Engineer: What is the target?

Analyst: It is subunit IIA of a PTS sugar transporter from Marinococcus, possibly just one domain of it.

Engineer: The target sequence is MKFLPEEMINVQHPVSSPEEAIRAAGDLLEKEKTISSSYIQAMVEAYISQGAYFVLAPGVAVPHARPQDGALESAISFVQLEEPVVFGHSTNDPVTLVFGLSAASNDEHLHILQKLTMLLNDPSTIEHMKKAQNVEDIKKIIQRSGMKK

The starting binder is SKEAQAKRFINFFYREIMRMPTYDEVIKSKKRLKEFIDEISKEFDVEIPDEFVKNLLDKVDKRIEELEQ

The two are predicted to dock like this:
């Protein structure tokens, strides 16, 4: 499991669409070999066909695909968007924080999602992540949350 | 608020379970949902309303019955 390693964190990342935001999060997962390129395409297609179902909370999206779409290892990547993006969610738009999620099984999917929600349990954590200026700010937030990985 | 955040996370977890296609996946995931609710309640130091929990679990049970074919 690769849970928010420094190499999978981008801060103040510019995008012009939801699809670009999804691909940015997927590119980090692929760079670290936790997914194949087919998984990125599946994440984008899931958004196109099903809409913004993966917008977890105000400002927070968790794009993902199915394990069989090309997940190689359980992982979470993170992209803080330079400007908020409207994904089309009824109540949680706009999105600033994008967590790409991969998992090799449905049980691992629920497990890593649970781990992410424990990181985000305090609403101030989300606000601090939105204001982050660099990767080091994100690392400090993760460390203070008790996620010692 | 912490309760509102906890409910969002529980609802998201519930919706992920409801997207699973098979009886076996949903049955296993019902246990995970119960565990997740307990863990979030403890970690967030909040009480999740019994009615909210019952409503979600009843919907999961209905989904299980539909898949039991």
């Amino acid at each position: 499991m690769k849970f928010l390693p420094e190499e999978m964190i981008n801060v103040q990342h510019p995008v012009s669409s939801p699809e670009e935001a999804i691909r940015a999060a997927g590119d980090l997962l692929e760079k670290e070999k936790t997914i194949s390129s087919s998984y990125i395409q599946a994440m984008v297609e899931a958004y196109i066909s099903q809409g913004a179902y993966f917008v977890l909370a105000p400002g927070v999206a968790v794009p993902h695909a199915r394990p069989q779409d090309g997940a190689l290892e359980s992982a979470i990547s993170f992209v803080q968007l330079e400007e908020p993006v409207v994904f089309g969610h009824s109540t949680n738009d706009p999105v600033t924080l994008v967590f790409g999620l991969s998992a090799a099984s449905n049980d691992e999917h629920l497990h890593i999602l649970q781990k992410l929600t424990m990181l985000l349990n305090d609403p101030s954590t989300i606000e601090h992540m939105k204001k982050a200026q660099n990767v080091e700010d994100i690392k400090k937030i993760i460390q203070r949350s008790g996620m010692k990985k | 608020s912490k309760e509102a955040q906890a409910k969002r996370f529980i609802n998201f977890f519930y919706r992920e379970i409801m997207r699973m296609p098979t009886y076996d996946e949903v049955i296993k995931s019902k246990k995970r949902l119960k565990e997740f609710i307990d863990e979030i309640s403890k970690e967030f130091d909040v009480e999740i309303p019994d009615e909210f929990v019952k409503n979600l679990l009843d919907k999961v049970d209905k989904r299980i019955e539909e898949l039991e074919q």

Where does it sit?

Analyst: Its first two helices cover a target helix carrying Leu110, Leu113, Thr117 and Met118, and neighbouring loops carrying Phe54, Leu56 and His64. All the structures and binding effects here are computed, not measured.

Engineer: Characterise the effect of F44A on binding.

Analyst: Favourable: predicted binding improves. Phe44, in the binder's second helix, rests against the target's Asn121, which alanine only grazes. Binder Arg32 also loses a hydrogen bond to the backbone of target Asp107. These losses don't explain the gain, though a bulky ring may suit that polar spot poorly. This mutant becomes the parent sequence.

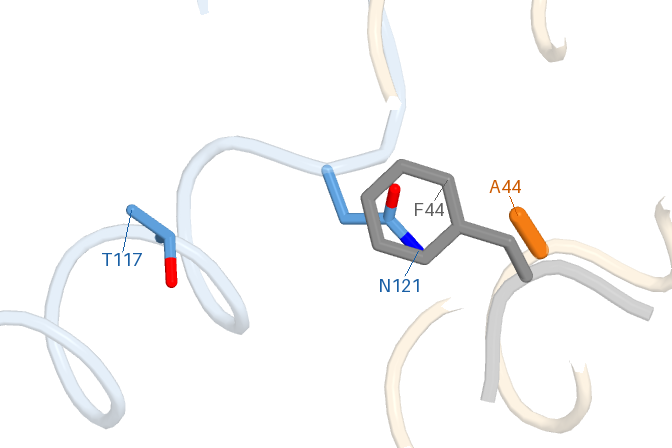
F44A beside target Thr117 and Asn121, with the old side chain gray, the new one orange and target residues blue. Each close-up shows one of several predicted models, with close polar atoms joined by dashes; only those that persist from model to model count as bonds in the text.

Engineer: What's the likely effect of E43T?

Analyst: Likely no real change. Glu43, in the second helix, leans on the target's Met118, whereas threonine hydrogen-bonds to its Asn121. The exchange appears even, and Glu43 stays.

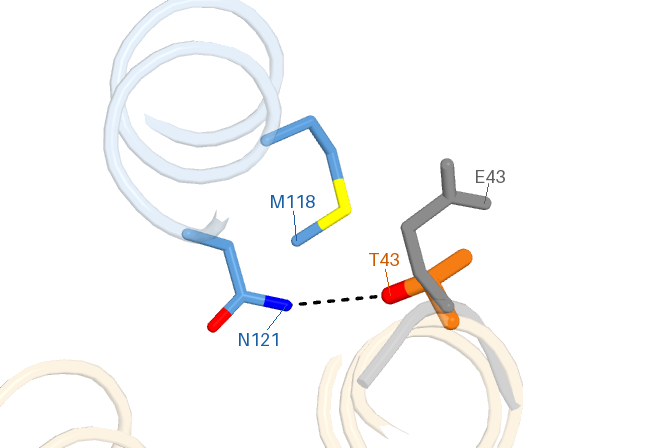
E43T with target Met118 and Asn121.

Engineer: Is F9P likely to be harmful to binding?

Analyst: Yes, likely very harmful. Phe9, in the first helix, nestles among the target's Leu56, Thr117, Leu120 and Asn121, and proline reaches only Thr117. Binder Gln5 also loses a hydrogen bond to the Leu120 backbone. Proline probably both empties a hydrophobic patch and distorts the helix.

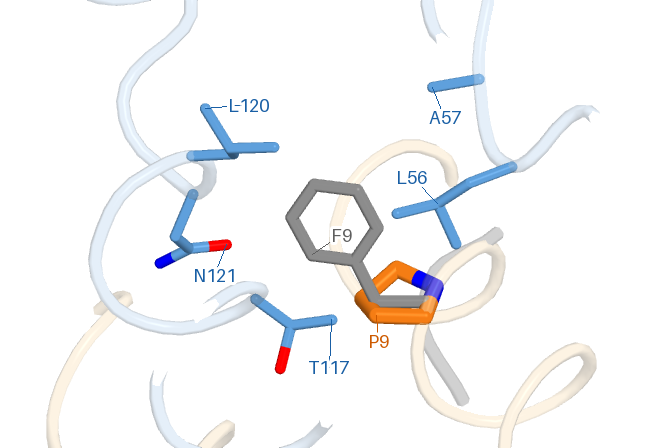
F9P among target Leu56, Thr117, Leu120 and Asn121.

Engineer: Does the E43P mutant lose affinity for the target?

Analyst: No, predicted affinity is preserved. Proline makes no lasting contact, and both this position and binder Phe36 let go of target Met118. Meanwhile binder Lys2 and Ile40 pick up target Pro123 and Asn121, respectively. Position 43 seems to contribute little, and the parent sequence stands.

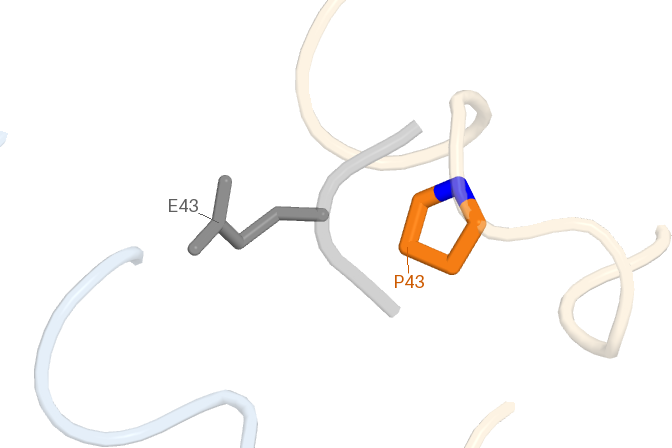
E43P, with the old binder laid onto the new pose and no target residue close enough to draw.

Engineer: Suppose F12M were introduced. What would happen to binding?

Analyst: It would probably weaken. Phe12, in the first helix, lies against the target's Phe54, Leu56 and Leu113. Methionine keeps these and adds Tyr53 and His64, while binder Arg8 trades target Ala57 and Pro58 for a hydrogen bond to the Leu56 backbone. Despite its wider reach, a flexible chain may fill this hollow less well than a ring.

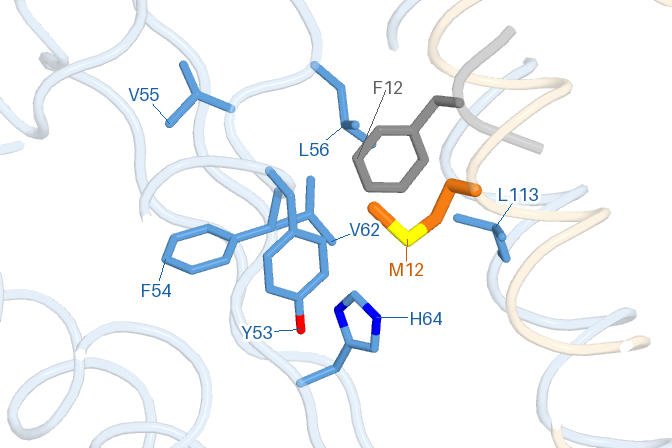
F12M among target Tyr53, Phe54, Leu56, His64 and Leu113.

Engineer: Characterise the effect of F12T together with F36W.

Analyst: Strongly unfavourable: predicted binding suffers badly. Threonine retains the target's Leu56 and Leu113 but misses Phe54. In the second helix, tryptophan keeps Phe36's contacts with target Gln114 and Thr117 but loses Met118. Binder Arg19's hydrogen bond to target Gln50 also goes. Either mutation, or both, could be responsible.

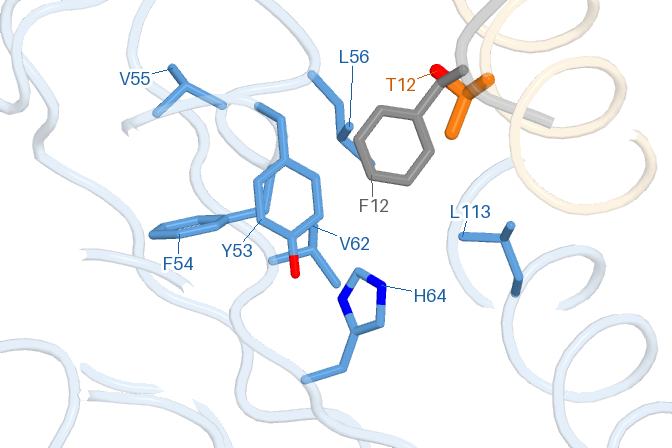
F12T near target Phe54, Leu56 and Leu113.

Engineer: What's the likely effect of F12I alone?

Analyst: Likely a large loss in binding. Isoleucine also touches the target's Leu56 and Leu113 without reaching Phe54, and binder Phe9 slips off Leu56. Hydrophobicity alone seems insufficient: the short, branched residues tried here fare worse than methionine, which still reaches Phe54. Phe12 stays.

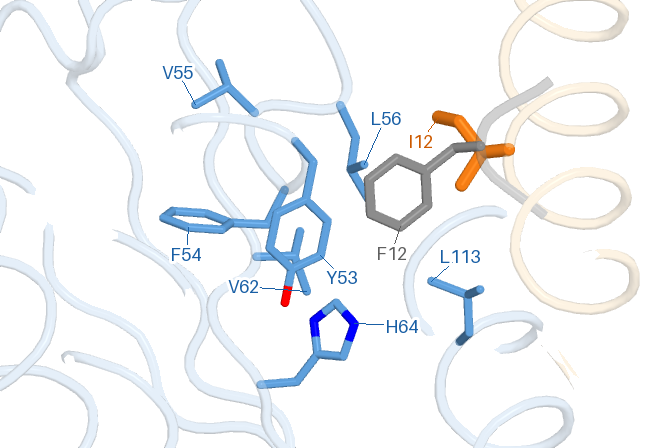
F12I near target Phe54, Leu56 and Leu113.

Engineer: Is F13L likely to be harmful?

Analyst: Yes, binding likely weakens. Phe13, in the first helix, spans the target's Leu110, Leu113 and Gln114, while leucine meets only Leu113. The smaller side chain probably leaves part of this hydrophobic face uncovered.

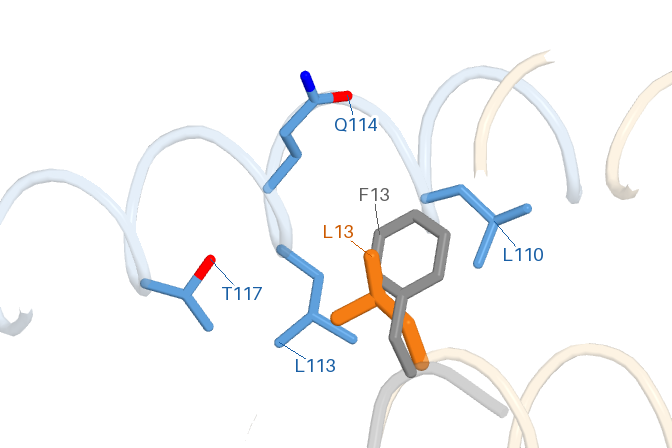
F13L with target Leu110, Leu113 and Gln114.

Engineer: Does the R32K mutant lose affinity?

Analyst: No, affinity is expected to hold. In the second helix, lysine preserves Arg32's salt bridge with target Asp107 and its contact with Leu110, dropping His111. Either long, positive side chain seems to serve. With no gain, Arg32 remains.

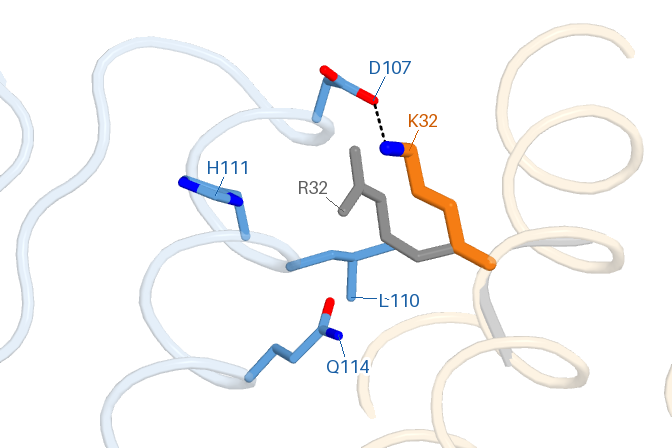
R32K with target Asp107, Leu110 and His111.

Engineer: Suppose P21R and E25L were introduced together. What would happen?

Analyst: Binding would probably weaken. Pro21, in the binder's connecting loop, only brushes target Asn106, and arginine finds no stable partner. Glu25, in the second helix, hydrogen-bonds to Asn106, which leucine can merely touch. Losing that bond is a plausible cause, but replacing the proline could also unsettle the loop.

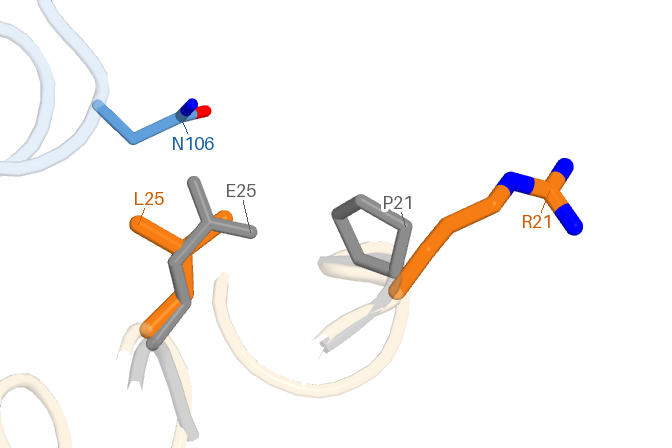
E25L and P21R near target Asn106.

Engineer: Characterise the effect of F13Y.

Analyst: Favourable: modelled binding improves. Tyrosine keeps the ring against the target's Leu110 and Leu113 and gives up Gln114. Taken with the leucine mutant, this suggests that an aromatic ring covering both target leucines matters. No new hydrogen bond appears, so the contacts leave tyrosine's advantage unexplained. F13Y joins F44A in the parent sequence.

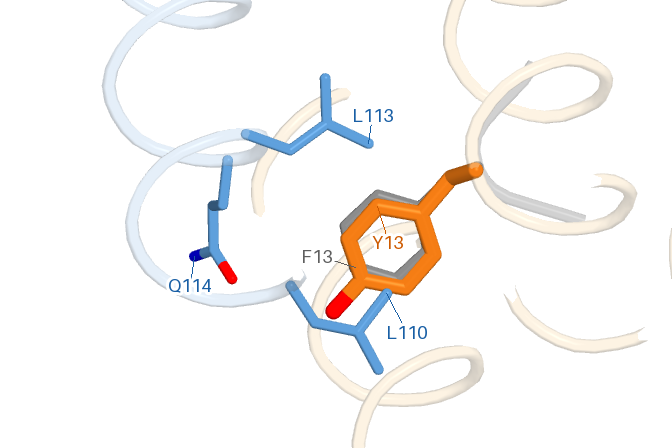
F13Y with target Leu110, Leu113 and Gln114.

Engineer: What's the likely effect of R8F?

Analyst: Likely a loss in binding. In the first helix, phenylalanine lies against the target's Ala57 and Pro58 just as Arg8 does, and binder Phe12 gains target Val55. The contacts don't account for the loss; perhaps this spot suits a side chain whose charged tip can face water.

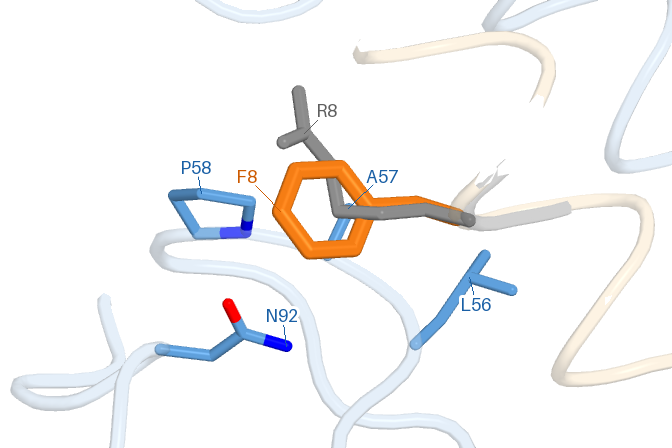
R8F beside target Ala57 and Pro58.

Engineer: Is M20F combined with I40L likely to be harmful?

Analyst: No, likely beneficial. In the loop, phenylalanine takes over Met20's contacts with target Asn106 and Leu110. In the second helix, leucine meets target Met118 as Ile40 does. With the partners unchanged, a snugger fit or a steadier helix may be the reason, but neither mutation can be credited alone. Both enter the parent sequence.

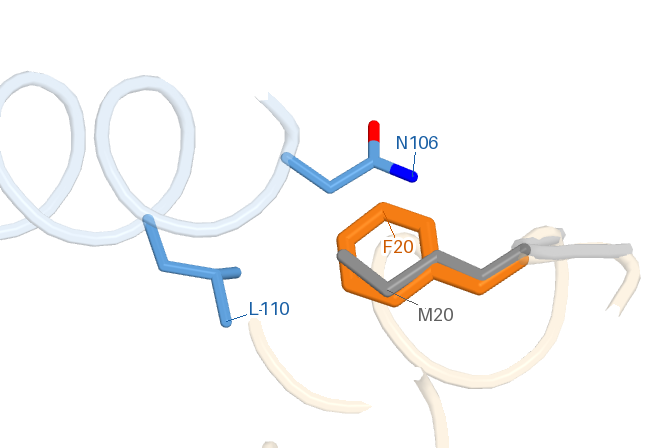
M20F beside target Asn106 and Leu110.

Engineer: Does the E16G mutant lose affinity?

Analyst: Yes, affinity is predicted to fall. Glu16, in the first helix, hydrogen-bonds to the target's His64 and His109, and glycine has no side chain to reach them. The carboxylate probably anchors these histidines, and glycine may loosen the helix too.

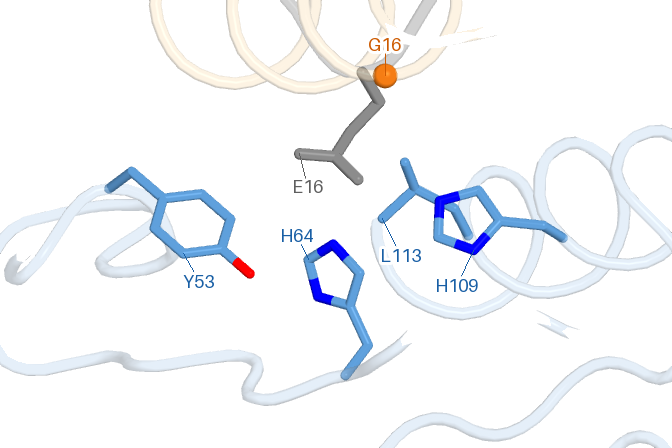
E16G with target His64 and His109.

Engineer: Suppose E25V were introduced. What would happen?

Analyst: Binding would probably weaken sharply. Valine touches target Asn106 but cannot make Glu25's hydrogen bond. Nearby, binder Phe20 shifts from target Leu110 to His109, and binder Arg19 gains a hydrogen bond to target Tyr53. Both mutants with a nonpolar residue at 25 fare worse, suggesting that the bond to Asn106 helps seat this end of the binder.

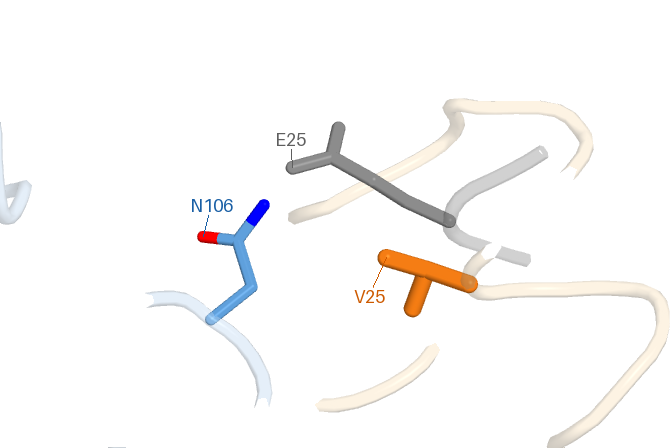
E25V beside target Asn106.

Engineer: Characterise the effect of E43Q.

Analyst: Neutral: predicted binding is essentially unaltered. Glutamine keeps Glu43's contact with target Met118 and adds hydrogen bonds to that residue's backbone and to Asn121. These may merely replace bonds to water, which would fit this position's indifference to threonine and proline. Glu43 stays.

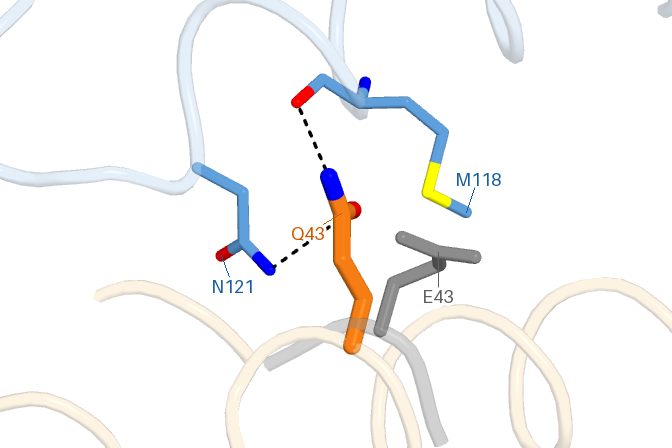
E43Q with target Met118 and Asn121.

Engineer: Which design is best overall?

Analyst: The one carrying F13Y, M20F, I40L and F44A. It is predicted to bind far better than the starting binder, with a confidently modelled interface. Its sequence is SKEAQAKRFINFYYREIMRFPTYDEVIKSKKRLKEFIDELSKEADVEIPDEFVKNLLDKVDKRIEELEQ

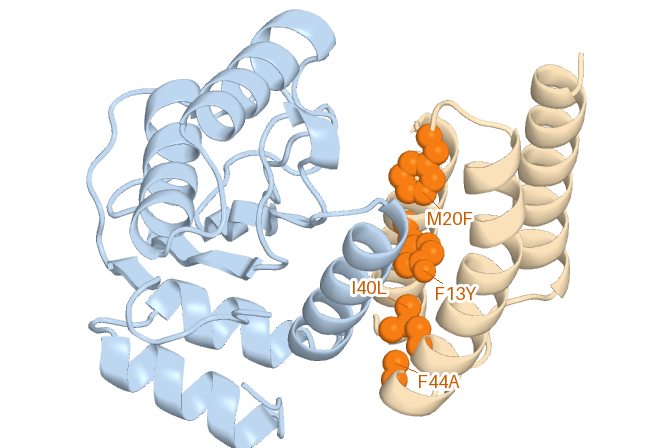
The final complex, with the target pale blue, the binder pale orange and the side chains changed from the start as orange spheres.

Engineer: What does this target want from a binder?

Analyst: The predictions favor an aromatic core on the first helix: Phe9 against the target's Leu56 and Leu120, Phe12 against Phe54, Leu56 and Leu113, and Tyr13 over Leu110 and Leu113. Around it they favor polar anchors, with binder Glu16 at target His64 and His109, binder Glu25 at Asn106, and arginine or lysine at 32 facing Asp107. Binder Phe20 and Leu40 are favored as a pair, and alanine beats phenylalanine at 44, while position 43 is tolerant. They argue against proline at 9, non-aromatic residues at 12 or 13, phenylalanine at 8, and stripping the hydrogen bonds from 16 or 25.